Side-chain changes in a nanobody against an anti-sigma factor antagonist

The target is an anti-sigma factor antagonist from Dactylosporangium, possibly a single domain of it: MNSDRRSGSGLTITAAAGPGGVVLVASGALDYHSSEHFAAAVNEAFADGAAELVAELSALSYCDSSGVAALVRAHKQAMREGRRFVVRNPDTTLSRVLALTGLDSVLTIEH

The starting binder is a nanobody (VHH): QVQLVESGGGVVQPGRSLRLSCAASGSLSGYFFVGWYRQAPGKQRELVASIFIDIDFENYADSVKGRFTISRDNSKNTMYLQMNSLKPEDTAVYYCYALKLPSESSSELQPEAYWGQGTQVTVSS

Predicted structure:
């Protein structure tokens, strides 16, 4: 078990190097119980000096309103610190929520 | 189920102000996003301003930044849009909007979206 994971969470995060910085591969559930785990991984990547952080969501099986809030908080943190935050491969349901809330014009979203 | 009723629209001259209100007939508990959209004749509906309830995050369309302010009463089911320095291009029907996500599943559950009936704002000399 590496330091990128929290025991007892429904969320697994694996950090990998990416072209612009760090890719956080998230699998499982991003929800009320796991949002602090996600926030901690974001903080760690930025504290380690990543200029860009990608949240890779292709393996994410669940995301509720707390999960969406966690993505917005990561965006706000990146803005405060002069960094870039990217949401990659949101599923159909999450993509529709992002469109309905106008977050698709706030967040940087890639597939 | 929440019902949203907008008020405060009207006809005003360029440079003037209006304040729109959106009254909710039920609790907004469990809703995470509320906002204002507008639709001008012949155009698609666009987001104007929004609030994420639980994280104090406000978002504004570029065309209204610095001129419009969204707010809500903390304990009330009412949201406001203060519109200053109005321009002819702000002419539109303004809709109040609320969004709720189901809390129990990552499946293809539909978000629950609620729209008001709209209120007309006309900016002309």
């Amino acid at each position: 078990m590496n330091s990128d994971r929290r025991s007892g969470s429904g969320l697994t995060i694996t950090a990998a190097a990416g072209p612009g910085g760090v890719v956080l591969v998230a699998s499982g559930a991003l929800d009320y119980h796991s949002s602090e785990h996600f926030a901690a991984a974001v903080n760690e990547a930025f504290a380690d000096g990543a200029a860009e952080l990608v949240a890779e969501l292709s393996a994410l099986s669940y995301c509720d309103s707390s999960g969406v809030a966690a993505l917005v908080r990561a965006h706000k943190q990146a803005m405060r610190e002069g960094r870039r935050f990217v949401v990659r491969n949101p599923d159909t349901t999450l993509s529709r929520v992002l469109a309905l809330t106008g977050l698709d014009s706030v967040l940087t979203i890639e597939h | 189920q929440v019902q949203l009723v907008e008020s405060g629209g009207g006809v005003v001259q360029p440079g003037r102000s209006l304040r729109l209100s959106c009254a909710a007939s039920g609790s907004l508990s469990g809703y995470f996003f509320v906002g204002w959209y507008r639709q001008a004749p012949g155009k698609q509906r666009e987001l104007v301003a929004s609030i994420f309830i639980d994280i104090d995050f406000e978002n504004y369309a570029d065309s209204v930044k610095g001129r419009f302010t969204i707010s809500r009463d903390n304990s009330k089911n009412t949201m406001y849009l203060q519109m200053n320095s109005l321009k002819p291009e702000d002419t539109a029907v303004y809709y109040c909007y609320a969004l709720k996500l189901p809390s129990e599943s990552s499946s293809e559950l539909q978000p629950e979206a609620y729209w008001g009936q709209g209120t007309q704002v006309t900016v002309s000399s």

The site spans the target's helical residues from Ser65 to Lys76 and from Thr93 to Val106, with neighboring loop residues such as Tyr62, Asp64 and Gly102. Numbering is sequential along each chain and follows no antibody scheme. All structures and binding effects here are computed predictions, not measurements. Each design is compared with the baseline, the best design up to that point.

L101M changes the binder's CDR3, where Leu101 rests against the target's Ser65 and Val97. The variant is predicted to be a stronger binder than the start and becomes the baseline. Methionine keeps both contacts and reaches the target's Asp64, while the binder's Ser50 gains a hydrogen bond to the backbone of target Thr101. A longer, flexible chain may fit this partly polar surface better.

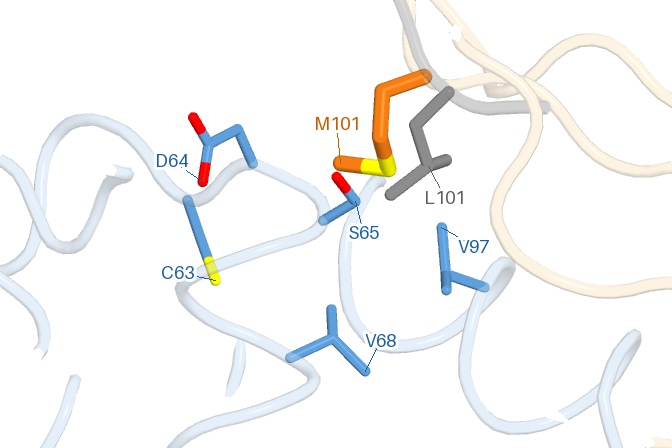
L101M, with the old side chain in gray, the new one in orange, and target residues including Asp64, Ser65 and Val97 in blue. Dashes in these pictures mark polar contacts in a single prediction; only those that persist from model to model count as bonds in the text.

P102V replaces a CDR3 proline that only grazes the target's Tyr62. Against the baseline, it likely wins on binding, and it is carried forward. Valine makes no lasting target contact, but the binder's Leu109 now meets target Asp64. The benefit is probably indirect, with the loop settling differently once free of the proline ring.

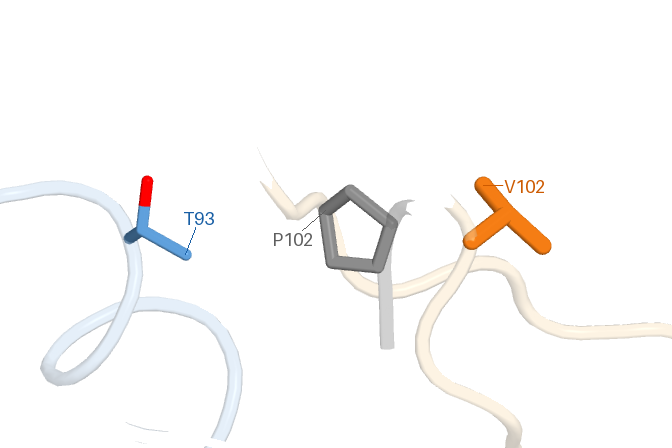
P102V shown with target Thr93.

M101F/S107Y alters two CDR3 residues: Met101, which lies on target Ser65 and Val97, and Ser107, which has no stable contact. The variant should bind less tightly than the baseline. Phenylalanine adds target Asp64 and Val68, and tyrosine brushes Tyr62. These extra contacts do not explain the loss, and either edit could be responsible.

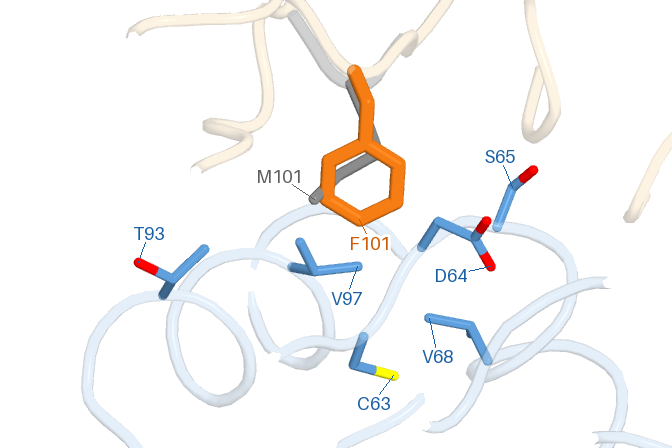
M101F beside target Asp64, Ser65, Val68 and Val97.

F33Y/L99M changes the binder's Phe33 in CDR1, which touches target Thr101 and Leu103, and its Leu99 in CDR3, which touches Leu100. The pair is predicted to be strongly unfavorable for binding. Methionine retains target Leu100 and adds Thr101. Tyrosine leaves target Leu103 and hydrogen-bonds to the Thr101 backbone, while the binder's Ser50 loses its own bond there. Crowding around that threonine is plausible, though the edits cannot be separated.

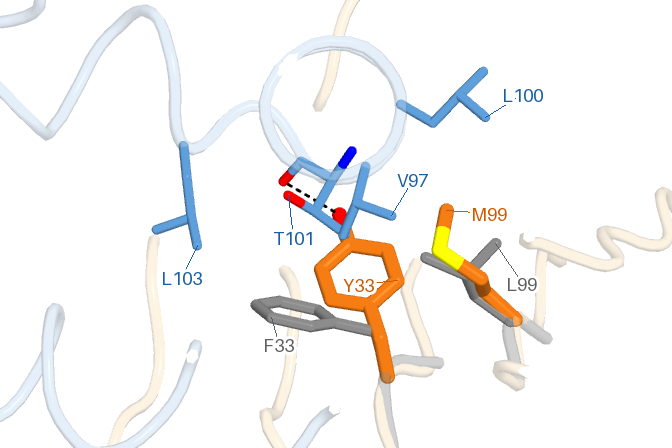
F33Y and L99M with target Val97, Leu100, Thr101 and Leu103.

F32L acts on a CDR1 ring that contacts the target's Ser65 and Val97. The modelled variant is a weaker binder than the baseline. Leucine keeps Ser65 but trades Val97 for Val68, suggesting that the smaller side chain covers this patch less well.

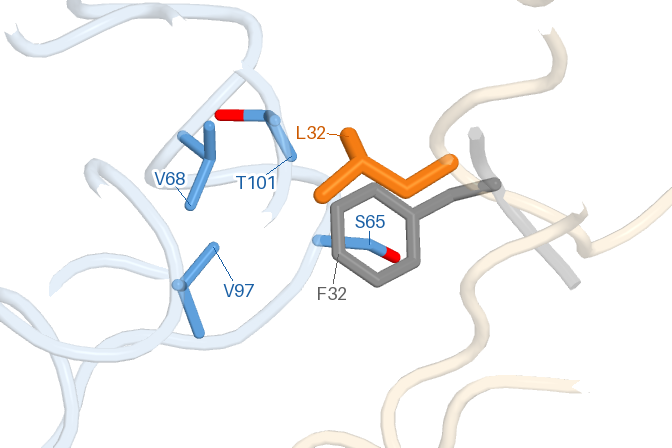
F32L among target Ser65, Val68, Val97 and Thr101.

F32L/L109P combines that edit with a change at the binder's Leu109, which lies against target Tyr62 and Asp64. The pair likely ties with the baseline on binding and is not retained. Proline preserves both contacts, and leucine again shifts to target Val68. Since F32L alone is a predicted loss, L109P appears to compensate, perhaps by stiffening CDR3.

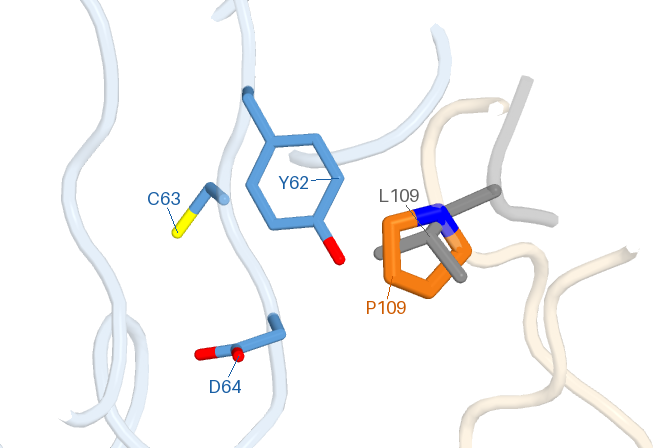
L109P next to target Tyr62, Cys63 and Asp64.

S50F/D56E edits CDR2, where Ser50 bonds to the backbone of target Thr101 and the Asp56 backbone bonds to target Lys76. The variant should hold the target less tightly than the baseline. Glutamate keeps the Lys76 bond. The new phenylalanine reaches target Leu103, but the binder's Phe33 and Phe57 both lose that leucine. The ring may displace useful neighbors while forfeiting a hydrogen bond, although its effect is not isolated.

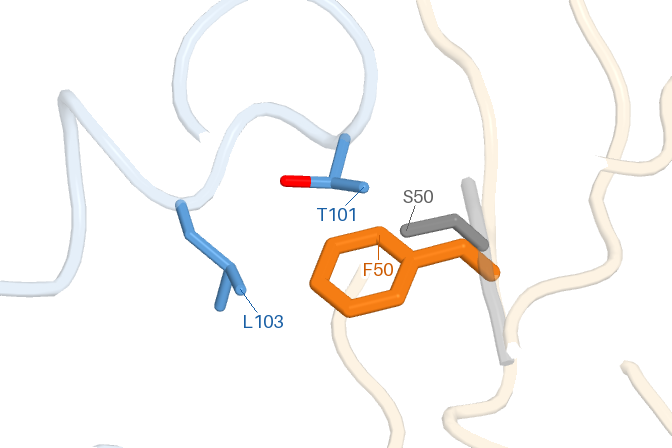
S50F with target Thr101 and Leu103.

Q110S/P111D changes the binder's Gln110, hydrogen-bonded to target Thr93 and Arg96, and Pro111, which sits on target Arg96, Val97 and Leu100. The combination is computed to be unfavorable for binding. Serine scarcely reaches Thr93, and aspartate forms a salt bridge with Arg96. An exposed ion pair probably cannot repay the lost hydrogen bonds and nonpolar contact.

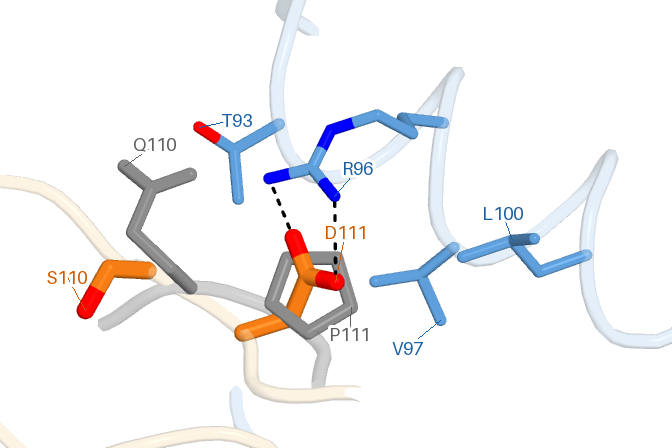
Q110S and P111D facing target Thr93, Arg96, Val97 and Leu100.

I55K replaces a CDR2 isoleucine lying on the target's Ala69 and Val72. The variant is predicted to be a much weaker binder than the baseline. Lysine loses both contacts and brings its positive charge close to the target's Arg73, so lost hydrophobic burial and repulsion likely act together.

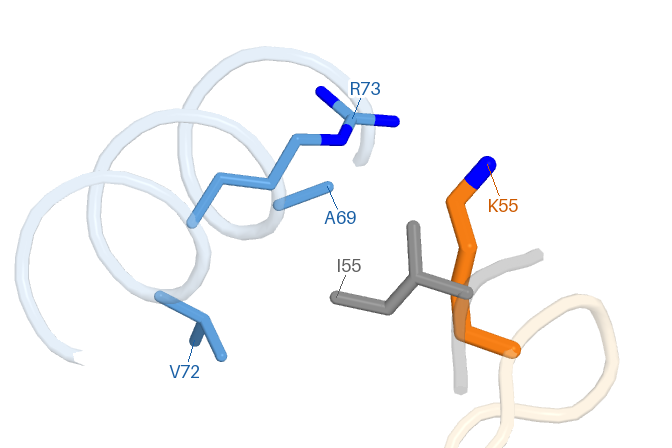
I55K near target Ala69, Val72 and Arg73.

F52L alters another CDR2 residue, which covers target Val68, Ala69 and Val72. Against the baseline, it likely ties on binding and is set aside. Leucine retains Ala69 and Val72, which may be enough even though the binder's Ser50 and Asp56 lose their hydrogen bonds.

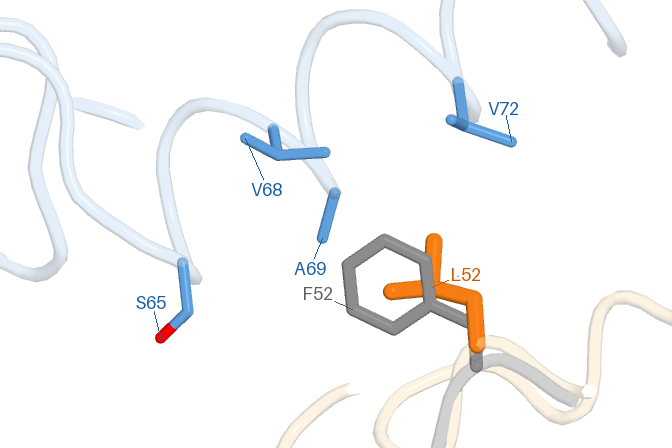
F52L with target Ser65, Val68, Ala69 and Val72.

F57G/M101V changes the binder's Phe57 in CDR2, which bridges target Val72, Leu103 and Val106, and Met101, on target Ser65 and Val97. The variant should bind far less tightly than the baseline. No reliable arrangement of the complex emerges, so new contacts cannot be described. Shrinking two interface side chains at once presumably removes too much support.

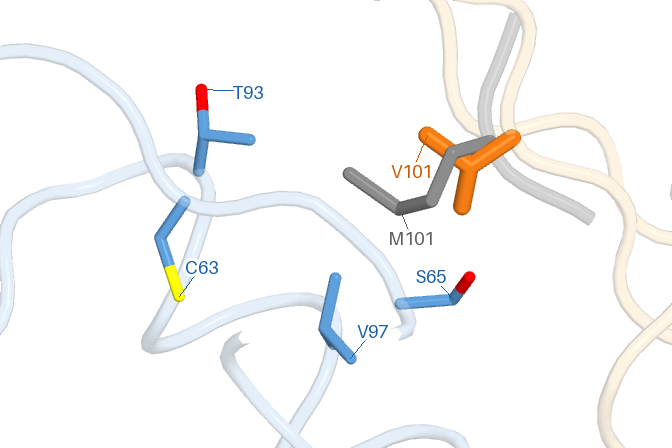
M101V, with the variant laid onto the earlier design's pose, beside target Cys63, Ser65, Thr93 and Val97.

D56W/P111I replaces the binder's Asp56, whose backbone bonds to target Lys76, and Pro111, on target Arg96, Val97 and Leu100. The pair is predicted to be unfavorable for binding. Tryptophan finds no consistent partner, isoleucine keeps only Val97, and the binder's Gln110 loses its bond to Arg96. Both designs that replace Pro111 fare worse, hinting that its compact ring suits this spot, but each includes a second edit.

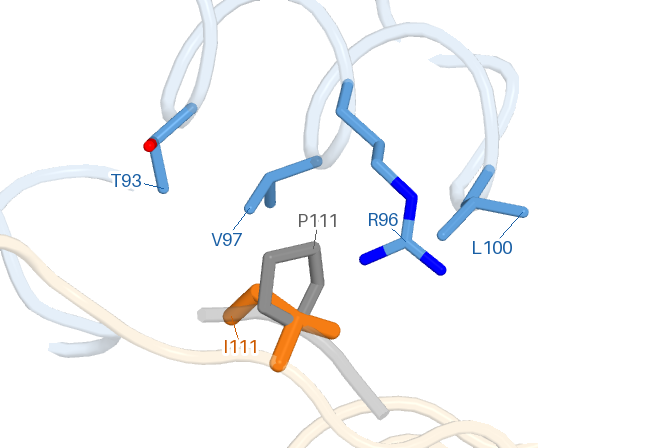
P111I with target Thr93, Arg96, Val97 and Leu100.

S103R changes a CDR3 serine with no persistent target contact in the baseline. In the prediction, the variant binds no differently, and the baseline stands. Arginine only skims the target's Tyr62 and probably remains mostly in solvent.

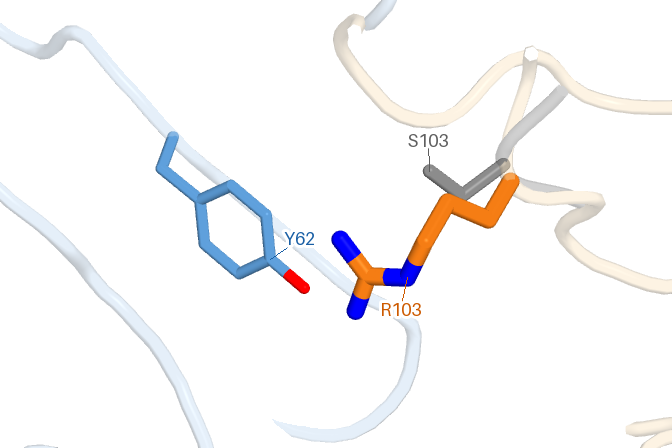
S103R beside target Tyr62.

F57P returns to the binder ring spanning target Val72, Leu103 and Val106. Against the baseline, it likely loses on binding by a wide margin. Proline gives up all three contacts and makes only marginal contact with target Lys76, while the binder's Ser50 and Asp56 lose their hydrogen bonds. This single edit suggests that Phe57 anchors CDR2, consistent with F57G/M101V, though proline may also distort the backbone.

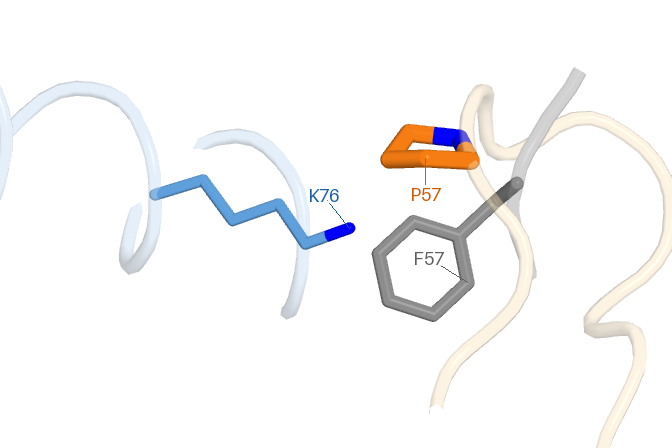
F57P near target Lys76, with the old binder laid onto the new pose.

I55V/S107G edits the binder's Ile55, on target Ala69 and Val72, and Ser107, which has no regular partner. The variant should bind about as well as the baseline and is not adopted. Valine keeps Ala69, and glycine lightly touches target Tyr62. Unlike lysine, valine stays nonpolar and uncharged beside the target's Arg73, which may explain the tolerance.

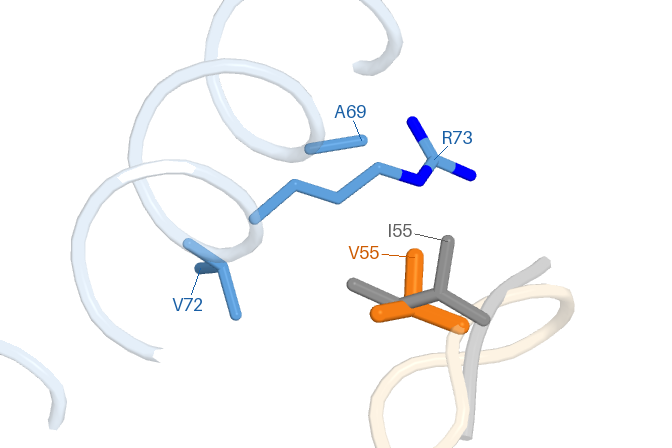
I55V with target Ala69, Val72 and Arg73.

F33N/L109P changes the binder's Phe33, on target Thr101 and Leu103, and Leu109, on target Tyr62 and Asp64. The pair is predicted to be strongly favorable for binding and becomes the baseline. Proline keeps both contacts, while asparagine keeps only Thr101. The binder's Phe52 moves from target Val68, Ala69 and Val72 to Thr101 and Leu103, and its Phe57 gains His75. A smaller residue 33 may let CDR2 repack, as the bulkier tyrosine would not. However, L109P already appears helpful alongside F32L, so the gain cannot be assigned to F33N alone.

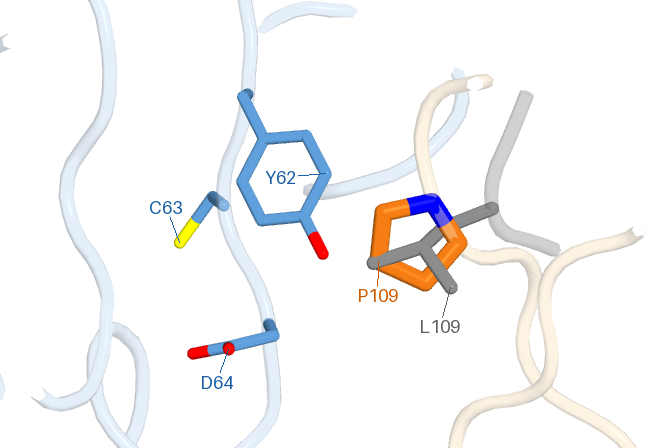
L109P against target Tyr62, Cys63 and Asp64.

The best design overall carries F33N/L101M/P102V/L109P. It is predicted to bind far better than the start, with a confidently modelled interface: QVQLVESGGGVVQPGRSLRLSCAASGSLSGYFNVGWYRQAPGKQRELVASIFIDIDFENYADSVKGRFTISRDNSKNTMYLQMNSLKPEDTAVYYCYALKMVSESSSEPQPEAYWGQGTQVTVSS

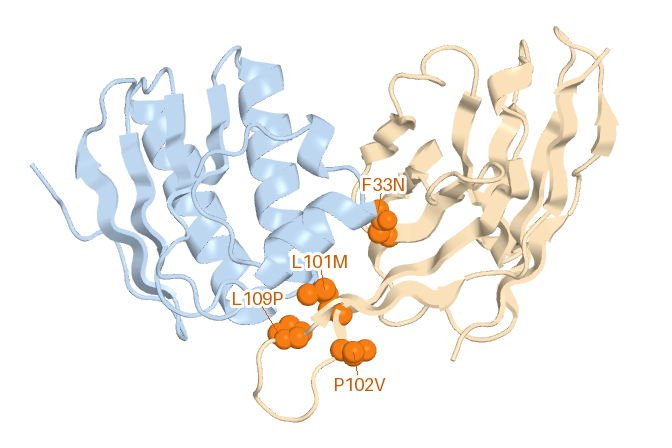
The whole final complex, with the target in pale blue, the binder in pale orange, and side chains that differ from the start as orange spheres.

For this target, the predictions favor hydrophobic cover on its helices. In the binder, this means a large ring at 57 over target Val72, Leu103 and Val106, a nonpolar residue at 55 beside Ala69, and phenylalanine at 32 with methionine at 101 over Ser65 and Val97. Binder position 52 tolerates leucine while Phe33 is present. The best model also has the binder's Tyr37, Ser50 and Asn59 bonding to the target backbone from Leu100 to Gly102, with Leu99 resting on Leu100.

The predictions further favor valine at binder position 102, the pairing of Asn33 with Pro109, and, less certainly, keeping Gln110 and Pro111 against the target's Thr93 and Arg96. They argue most clearly against positive charge at binder position 55, near target Arg73, and against removing the ring at 57. Added bulk around target Thr101 and Leu103, or a salt bridge gained at the expense of packing, also appears best avoided.